Scientist: How does the starting design, an 88-residue minibinder, sit on its target, a CobQ/CobB/MinD/ParA nucleotide binding domain-containing protein from Lachnospiraceae?

Target: MLRQLLRSKRTFVFLGESGSGKSEMSIFFAQKLLEYTGKTIWLIDMDQTKGMFRSRDWKNQIENERIQVCCGEHFMDMPLVPHGMVQKLENKDAIKILDVGGNEAGAVVLGQFSQWLNAEDCIVFYLINPYRNFSGSQDNILFFMDRIRNAGRIQNVHIISNPNLGKSTQEEDVINGQRMLEKMLSGTGYQIEALMIPNWVDEALFSNWKLPVYSFKPQIQFLSDG

Starting binder: MTKKEKKFLKKQKKFIKEILKKYAKQFKSEEDALSFLEQLKYIVLIEANNEGLLKSKEFMKEFKKFMKKMEKIIIENFGSEDFDEKFN

Predicted complex (target, then binder):
Amino acid sequence: MLRQLLRSKRTFVFLGESGSGKSEMSIFFAQKLLEYTGKTIWLIDMDQTKGMFRSRDWKNQIENERIQVCCGEHFMDMPLVPHGMVQKLENKDAIKILDVGGNEAGAVVLGQFSQWLNAEDCIVFYLINPYRNFSGSQDNILFFMDRIRNAGRIQNVHIISNPNLGKSTQEEDVINGQRMLEKMLSGTGYQIEALMIPNWVDEALFSNWKLPVYSFKPQIQFLSDG
Amino acid sequence: MTKKEKKFLKKQKKFIKEILKKYAKQFKSEEDALSFLEQLKYIVLIEANNEGLLKSKEFMKEFKKFMKKMEKIIIENFGSEDFDEKFN
Repeated sequence: MLRQLLRSKRTFVFLGESGSGKSEMSIFFAQKLLEYTGKTIWLIDMDQTKGMFRSRDWKNQIENERIQVCCGEHFMDMPLVPHGMVQKLENKDAIKILDVGGNEAGAVVLGQFSQWLNAEDCIVFYLINPYRNFSGSQDNILFFMDRIRNAGRIQNVHIISNPNLGKSTQEEDVINGQRMLEKMLSGTGYQIEALMIPNWVDEALFSNWKLPVYSFKPQIQFLSDG
Repeated sequence: MTKKEKKFLKKQKKFIKEILKKYAKQFKSEEDALSFLEQLKYIVLIEANNEGLLKSKEFMKEFKKFMKKMEKIIIENFGSEDFDEKFN
């Protein structure tokens, strides 16, 4: 999945409800993309209040010569159309990964930058944990996803499946959660692009699946639900 | 607040109350209800930004006050038989 997307995509956007794992996935994708590209990766945190990127320890663990963390403070001095943000989105020599928060800054991104988020070189992911109680039915998932997409003027979203019960997650929980989500999205036209599994679940059990499966290390308490 | 801000705020308050009432019996925990409320807030923030209202301190103050009121209702009444009626 990620290698193929890099043929045409330079911007990767992460949406989803609280507890869906957006910040963990944005970091995982930044690190995973290093395997497929020599380009610099800009990890852009739009969540001014809850982002893991605000901790110096986490920033130091994530940043390297090719991954740069851009915090919300770079956007707090911005006018209605931030000069630095547009320049970053239009830069074709860097990969942009946007972790869009459910706050005022995130609302600005979706409402003001939809032109760039709908460009051919951008893909927008919507993360779903089917074990979040409200995300456990088709009607509820579609209600929020369609409203956010329409209000933000985002033409298309691509689903990332993250069936997760926290530290107690077992292989059967992943399998069952994935099948729940497939059933809930059946007939909707939305496609699941990837399955995320915690690194203690045996990845080999999914080796025959057509869906790309990625093993990630869940972060500590700051990111367990966000 | 301007007439535009008052009209928008009234519409969003009604939206949030109606949706909370509709889904009130589906929440499995207080945490689920509060998370759902945060999603509704996010939708309103996107729409308010499209209308140029996020820069209005008066609008944001009144919207945040309303959101705190909805949070308080959830915290104080989750699990009661008339929980859905608390949003009227």

Colleague: Every structure and binding effect we discuss is computed, not measured. Binder helix 2 supplies most of the interface. Its Phe36, Leu40 and Ile43 cover an aromatic patch formed by target Phe134, Phe143 and Phe144, while its Tyr42 and Ile46 settle around target Leu110. Helix 1 also leans on the aromatic patch, and helix 3 reaches target Glu104. Each variant is made from the template, meaning the best design so far.

Scientist: What do p.Asp32Ser and p.Ile46Trp do in the binder?

Colleague: Asp32 grazes target Asn133, and Ile46 rests against target Ala107, Leu110 and Ala151. Predicted affinity is far lower, and no reliable binding pose emerges. Tryptophan is probably too bulky there, though its effect is not isolated.

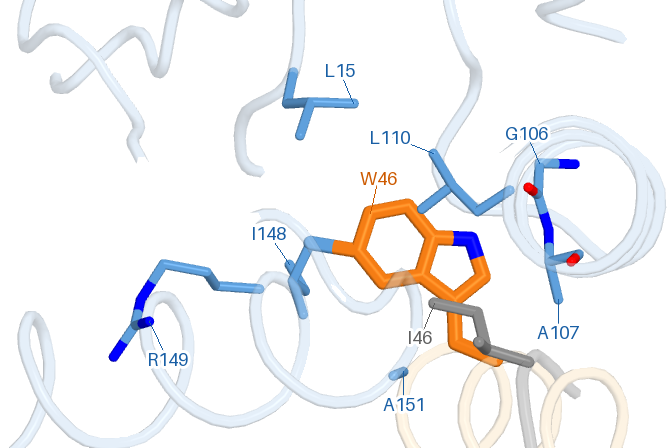
Binder p.Ile46Trp near target Ala107, Leu110 and Ala151, with the old side chain gray, the new one orange and target residues blue. In every panel, a dashed line is a polar contact in that particular model; the discussion ignores those that don't recur across predictions.

Scientist: And p.Tyr42Phe alone?

Colleague: Tyr42 lies against target Gly101, Gly102, Leu110 and Ile148. The variant comes out ahead in the prediction and becomes the template. Phenylalanine keeps those contacts and adds target Gly106 and Ala107, suggesting that this largely nonpolar pocket prefers a ring without a hydroxyl.

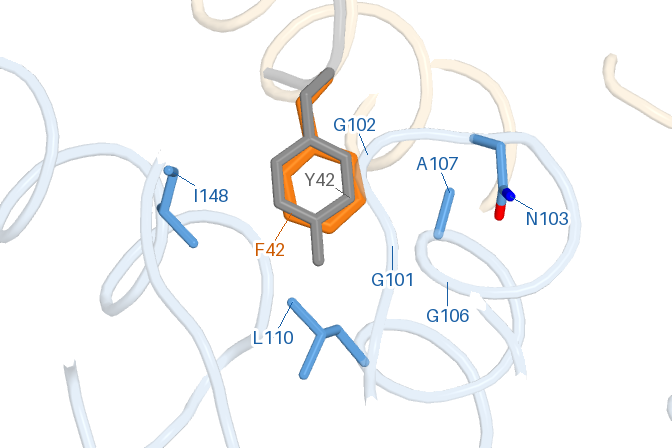
Binder p.Tyr42Phe among target Gly101, Gly102, Leu110 and Ile148.

Scientist: What about p.Tyr23Leu with p.Phe36Tyr?

Colleague: Tyr23, on helix 1, skims target Phe134, Asn140 and Phe143, while Phe36 meets target Phe134 and Phe144. The pair scores below the template. Leu23 has no lasting contact, and Tyr36 keeps the same partners. Either the lost ring or a hydroxyl in the aromatic patch could be responsible.

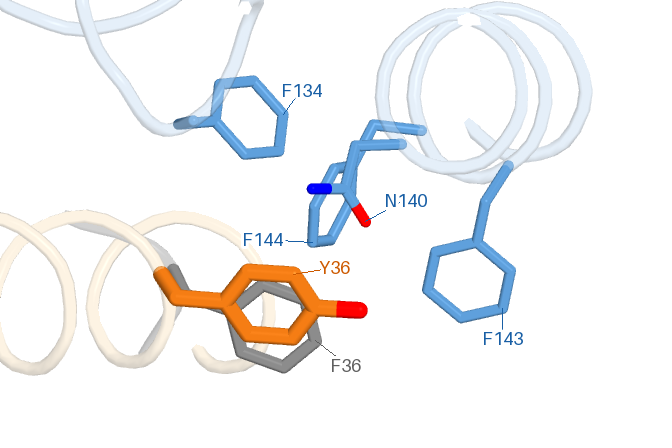
Binder p.Phe36Tyr beside target Phe134 and Phe144.

Scientist: How do p.Ile19Tyr and p.Asn49Ala fare?

Colleague: Ile19, on helix 1, touches target Phe143. Asn49, on helix 2, touches target Val108 and hydrogen-bonds to target Gln112. Predicted affinity is higher, so both mutations are kept. Tyr19 stays on Phe143, Ala49 bonds to Gln112 through its backbone, and binder Asn50 gains target Gly111. Aromatic packing or a closer seat for helix 2 may help.

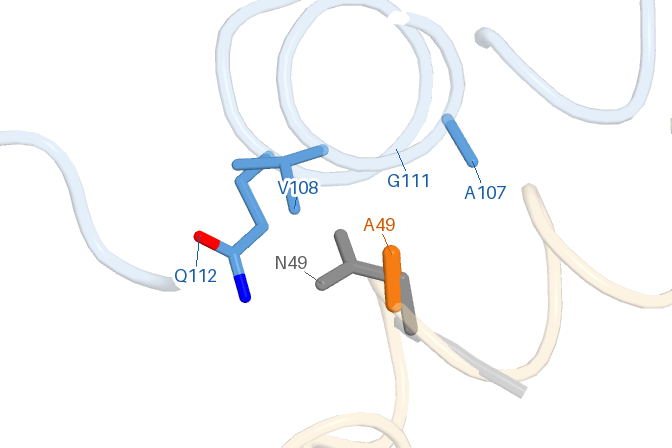
Binder p.Asn49Ala near target Val108, Gly111 and Gln112.

Scientist: What happens with p.Phe42Gln and p.Lys64Asn?

Colleague: Phe42 fills its pocket, and Lys64, on helix 3, forms a salt bridge with target Glu104. This variant is less likely to bind, by the model. Gln42 retains only target Gly102 and Ile148, and the bridge disappears. A polar amide presumably replaces the ring poorly, but either loss could matter.

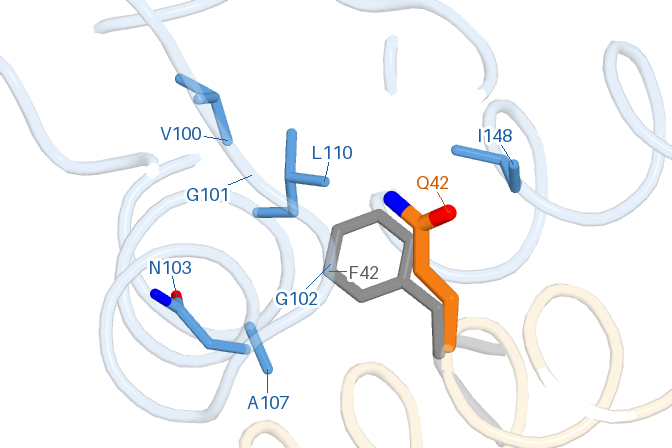
Binder p.Phe42Gln with target Gly102, Leu110 and Ile148.

Scientist: And p.Phe36Leu with p.Asn50Ile?

Colleague: Phe36 sits on target Phe144, while Asn50 touches target Gly111 and hydrogen-bonds to target Arg153. The combination is predicted to be damaging. Leu36 still reaches the aromatic patch, but binder Leu40 slips off target Phe143. Ile50 meets target Gly111 and Ala151 without the hydrogen bond, so the new packing may not repay the losses.

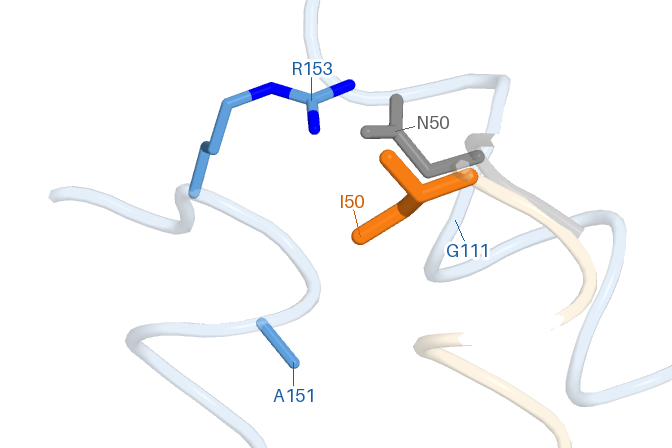
Binder p.Asn50Ile beside target Gly111, Ala151 and Arg153.

Scientist: Suppose helix 2 takes p.Gln39Asp, p.Ile43Val, p.Ile46Ala and p.Ala49Val?

Colleague: Gln39 touches target Glu17 and Phe144, and Ile43 touches target Phe144 and Arg147. Ile46 sits by target Leu110, and Ala49 bonds to target Gln112. The variant comes out behind in the prediction. Val43 keeps its partners and Val49 finds target Ala107 and Gly111, but Ala46 hardly reaches its site. Asp39 hydrogen-bonds to target Ser18 while bringing a negative charge close to Glu17. Repulsion and lost packing are plausible causes.

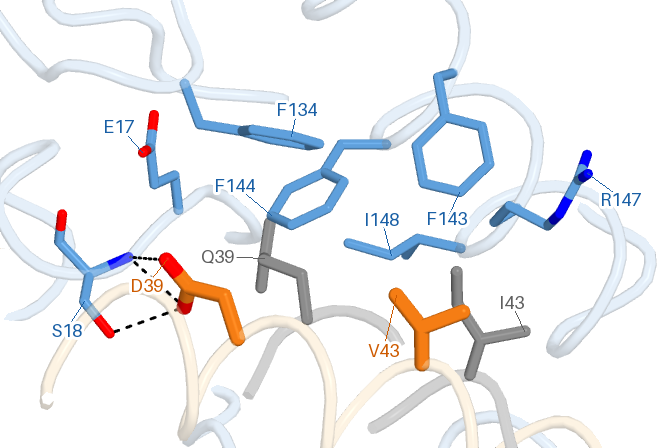
Binder p.Gln39Asp and p.Ile43Val near target Glu17, Ser18, Phe144 and Arg147.

Scientist: What does p.Tyr23Phe do?

Colleague: Tyr23 now only brushes target Asn140. The mutation is predicted to be tolerated, with about the same result, and the template stays. Phe23 makes the same faint contact, so the hydroxyl seems dispensable.

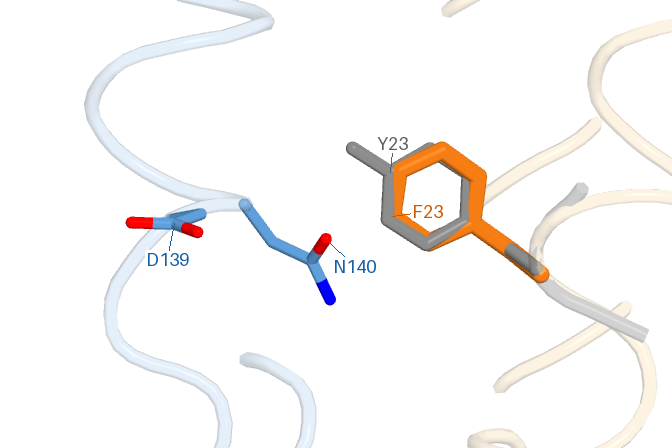
Binder p.Tyr23Phe next to target Asp139 and Asn140.

Scientist: How about p.Lys13Glu, p.Gln39Gly, p.Lys64Tyr and p.Met70Gln?

Colleague: Lys13, on helix 1, and Met70, on helix 3, have no stable target partners. Gln39 meets target Glu17 and Phe144, and Lys64 pairs with target Glu104. The variant scores above the template and replaces it. Glu13 and Gln70 remain off the interface. Gly39 leaves Glu17 and only grazes Phe144, while Tyr64 lies against Glu104 and hydrogen-bonds to it. Binder Tyr19 also gains a hydrogen bond to target Arg147. Glycine usually destabilizes helices, but here it may relieve crowding. No single mutation can take the credit.

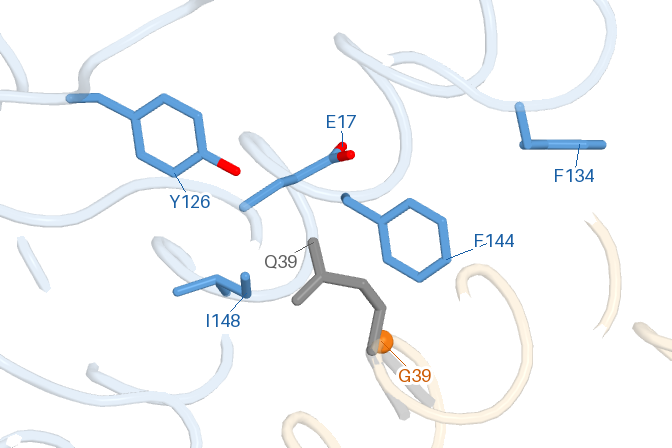
Binder p.Gln39Gly near target Glu17 and Phe144.

Scientist: What follows from p.Tyr19Met, p.Phe42Leu, p.Ala49His and p.Ile75Glu?

Colleague: Tyr19 engages target Phe143 and Arg147, Phe42 occupies its pocket, and Ala49 bonds to target Gln112. Ile75, on helix 3, is off the interface. Predicted affinity is much lower. Met19 loses the Arg147 bond, Leu42 loses target Gly101, Gly106 and Ile148, and His49 takes over target Gly111 from binder Asn50. The emptier pocket probably hurts, and Glu75, still without a target partner, might disturb the binder's fold.

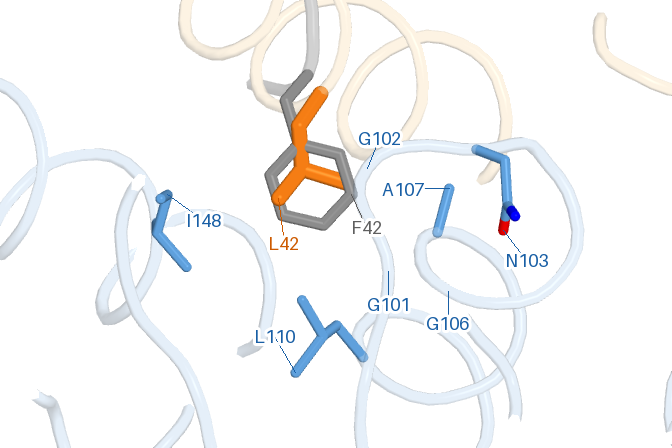
Binder p.Phe42Leu among target Gly102, Ala107, Leu110 and Ile148.

Scientist: And p.Phe15Leu with p.Glu47Lys?

Colleague: Phe15, on helix 1, lightly touches target Arg147, and Glu47, on helix 2, skims target Ala151. The variant is far less likely to bind, by the model, and has no dependable pose. Such faint contacts do not explain that. Glu47 does pair with Arg147 in the starting design, so lysine there may be repelled.

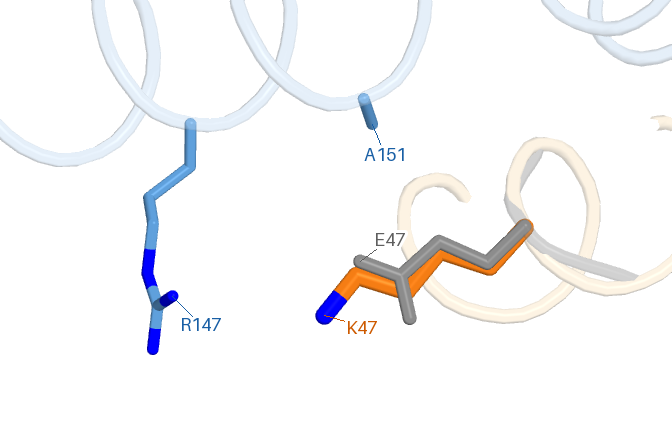
Binder p.Glu47Lys, laid onto the template's pose, near target Arg147 and Ala151.

Scientist: What about p.Ile46Lys and p.Tyr64Met?

Colleague: Ile46 nestles among target Ala107, Leu110, Ile148 and Ala151, and Tyr64 holds target Glu104. The pair is predicted to be severely damaging, leaving the binder's placement uncertain. Burying lysine's charge among nonpolar residues is the likelier problem.

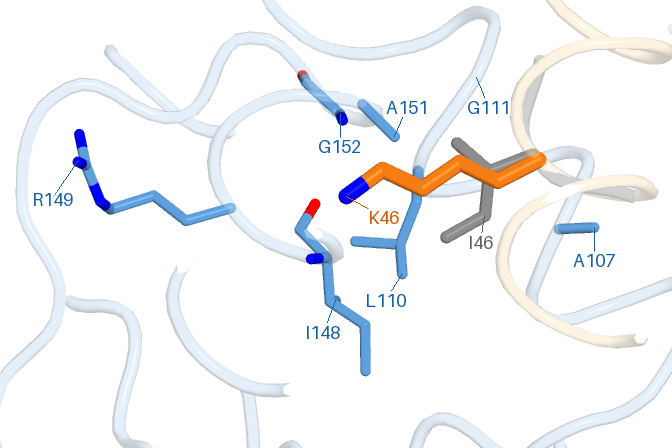
Binder p.Ile46Lys, laid onto the template's pose, among target Ala107, Leu110, Ile148 and Ala151.

Scientist: What if p.Tyr19Ile, p.Gly39Gln and p.Ala49Asn restore starting residues, alongside p.Lys55Pro?

Colleague: Tyr19 contacts target Phe143 and Arg147, Gly39 grazes target Phe144, and Ala49 bonds to target Gln112. Lys55, in a loop, brushes target Leu80. This variant comes out far behind in the prediction. The bonds to Arg147 and Gln112 go, Gln39 returns to target Glu17, and Asn49 rests on target Ala107 and Val108. That fits undoing earlier gains, although Pro55, still near Leu80, could also strain the loop.

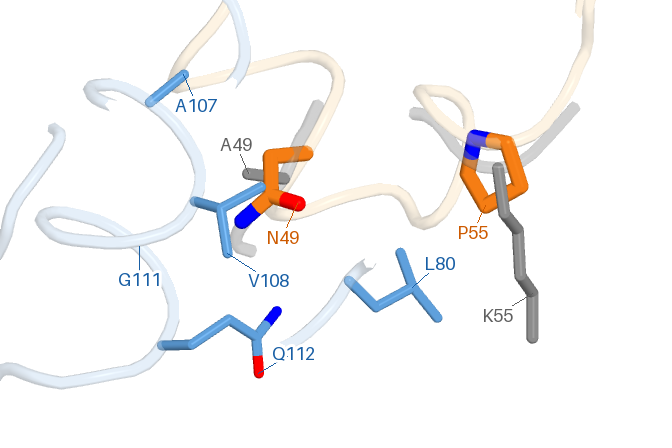
Binder p.Ala49Asn and p.Lys55Pro with target Leu80, Ala107, Val108 and Gln112.

Scientist: How do p.Gln26Tyr and p.Ile46Tyr compare?

Colleague: Gln26, on helix 1, just reaches target Ser137, and Ile46 fills the hollow by target Leu110. The variant scores far below the template, with no trustworthy pose. As with tryptophan, a large ring may not fit at position 46.

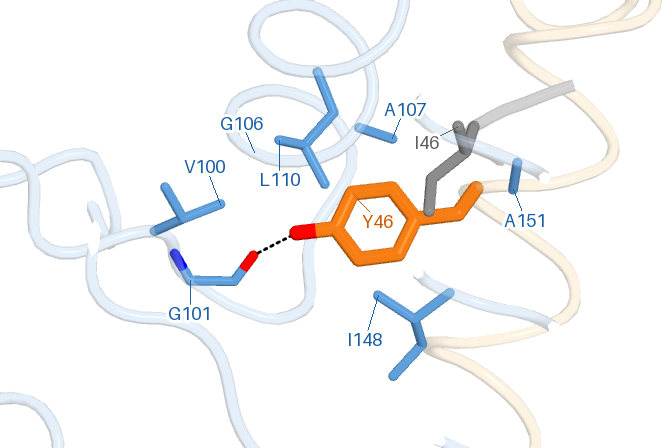
Binder p.Ile46Tyr near target Ala107, Leu110, Ile148 and Ala151.

Scientist: And p.Tyr23Phe on this template?

Colleague: Tyr23 now rests against target Asn140. Predicted affinity is essentially unchanged, so tyrosine stays. Phe23 keeps that contact, again suggesting that the hydroxyl adds little.

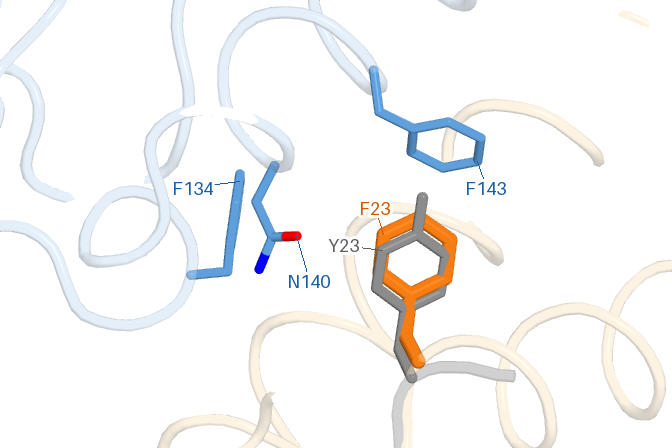
Binder p.Tyr23Phe beside target Phe134, Asn140 and Phe143.

Scientist: What comes of p.Asp32Pro, p.Phe42Tyr, p.Glu47Tyr and p.Ala49Glu?

Colleague: Asp32 touches target Phe134, Phe42 sits in its pocket, Glu47 skims target Ala151, and Ala49 bonds to target Gln112. Predicted affinity is far lower, and no convincing complex forms. Proline may disrupt helix 2, and position 42 regains its less favored hydroxyl, but the causes cannot be separated.

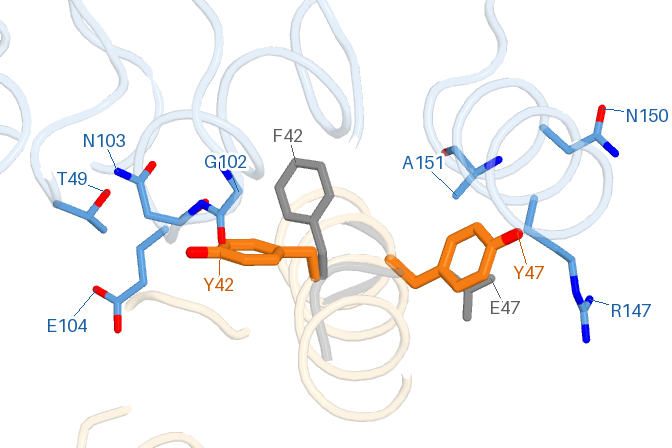
Binder p.Phe42Tyr and p.Glu47Tyr, laid onto the template's pose, near target Gly102, Arg147 and Ala151.

Scientist: What about p.Gln26Ser with p.Tyr64Asn?

Colleague: Gln26 grazes target Ser137, and Tyr64 hydrogen-bonds to target Glu104. The variant comes out about level in the prediction, and the template stays. Neither new residue holds a target contact, while binder Glu47 settles against target Ala151. Position 64's bond therefore appears nonessential.

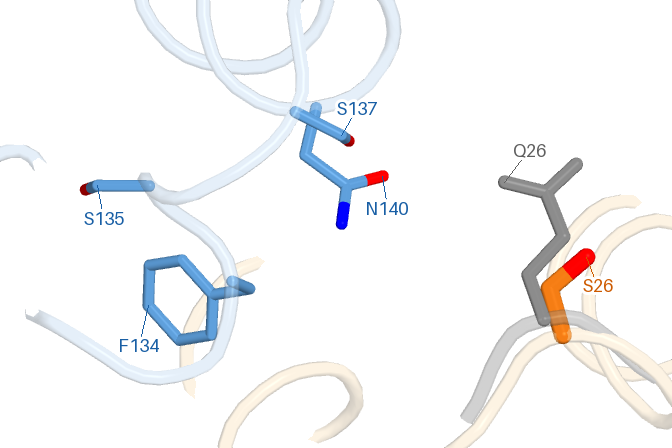
Binder p.Gln26Ser near target Ser137 and Asn140.

Scientist: Which design is best overall?

Colleague: The one carrying p.Lys13Glu, p.Ile19Tyr, p.Gln39Gly, p.Tyr42Phe, p.Asn49Ala, p.Lys64Tyr and p.Met70Gln. It comes out far ahead of the start in the prediction, with a confidently modelled interface.

Its sequence: MTKKEKKFLKKQEKFIKEYLKKYAKQFKSEEDALSFLEGLKFIVLIEAANEGLLKSKEFMKEFYKFMKKQEKIIIENFGSEDFDEKFN

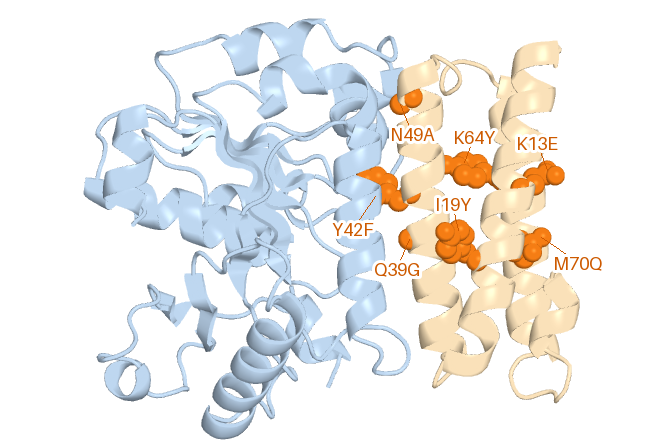
The final complex, with the target pale blue, the binder pale orange and side chains that differ from the start as orange spheres.

Scientist: So what does this target want from a binder?

Colleague: The predictions favor a closely fitted nonpolar face on helix 2. Phenylalanine at 42, against target Gly101, Gly102, Leu110 and Ile148, is the only gain traced to a single mutation. Position 46 appears to need a medium nonpolar side chain like isoleucine, though every alternative comes with other mutations. Binder Phe36, Leu40 and Ile43 cover the target's aromatic patch.

Around that core, the favored combinations have Tyr19 reaching target Phe143 and Arg147, small residues at 39 and 49, and Asn50 bonding to target Arg153. Position 23 accepts tyrosine or phenylalanine, and 26 and 64 look more forgiving. On the evidence of combined mutations, the predictions argue against losing the ring at 42, putting a bulky, tiny or charged residue at 46, and placing like charges near target Glu17 or Arg147.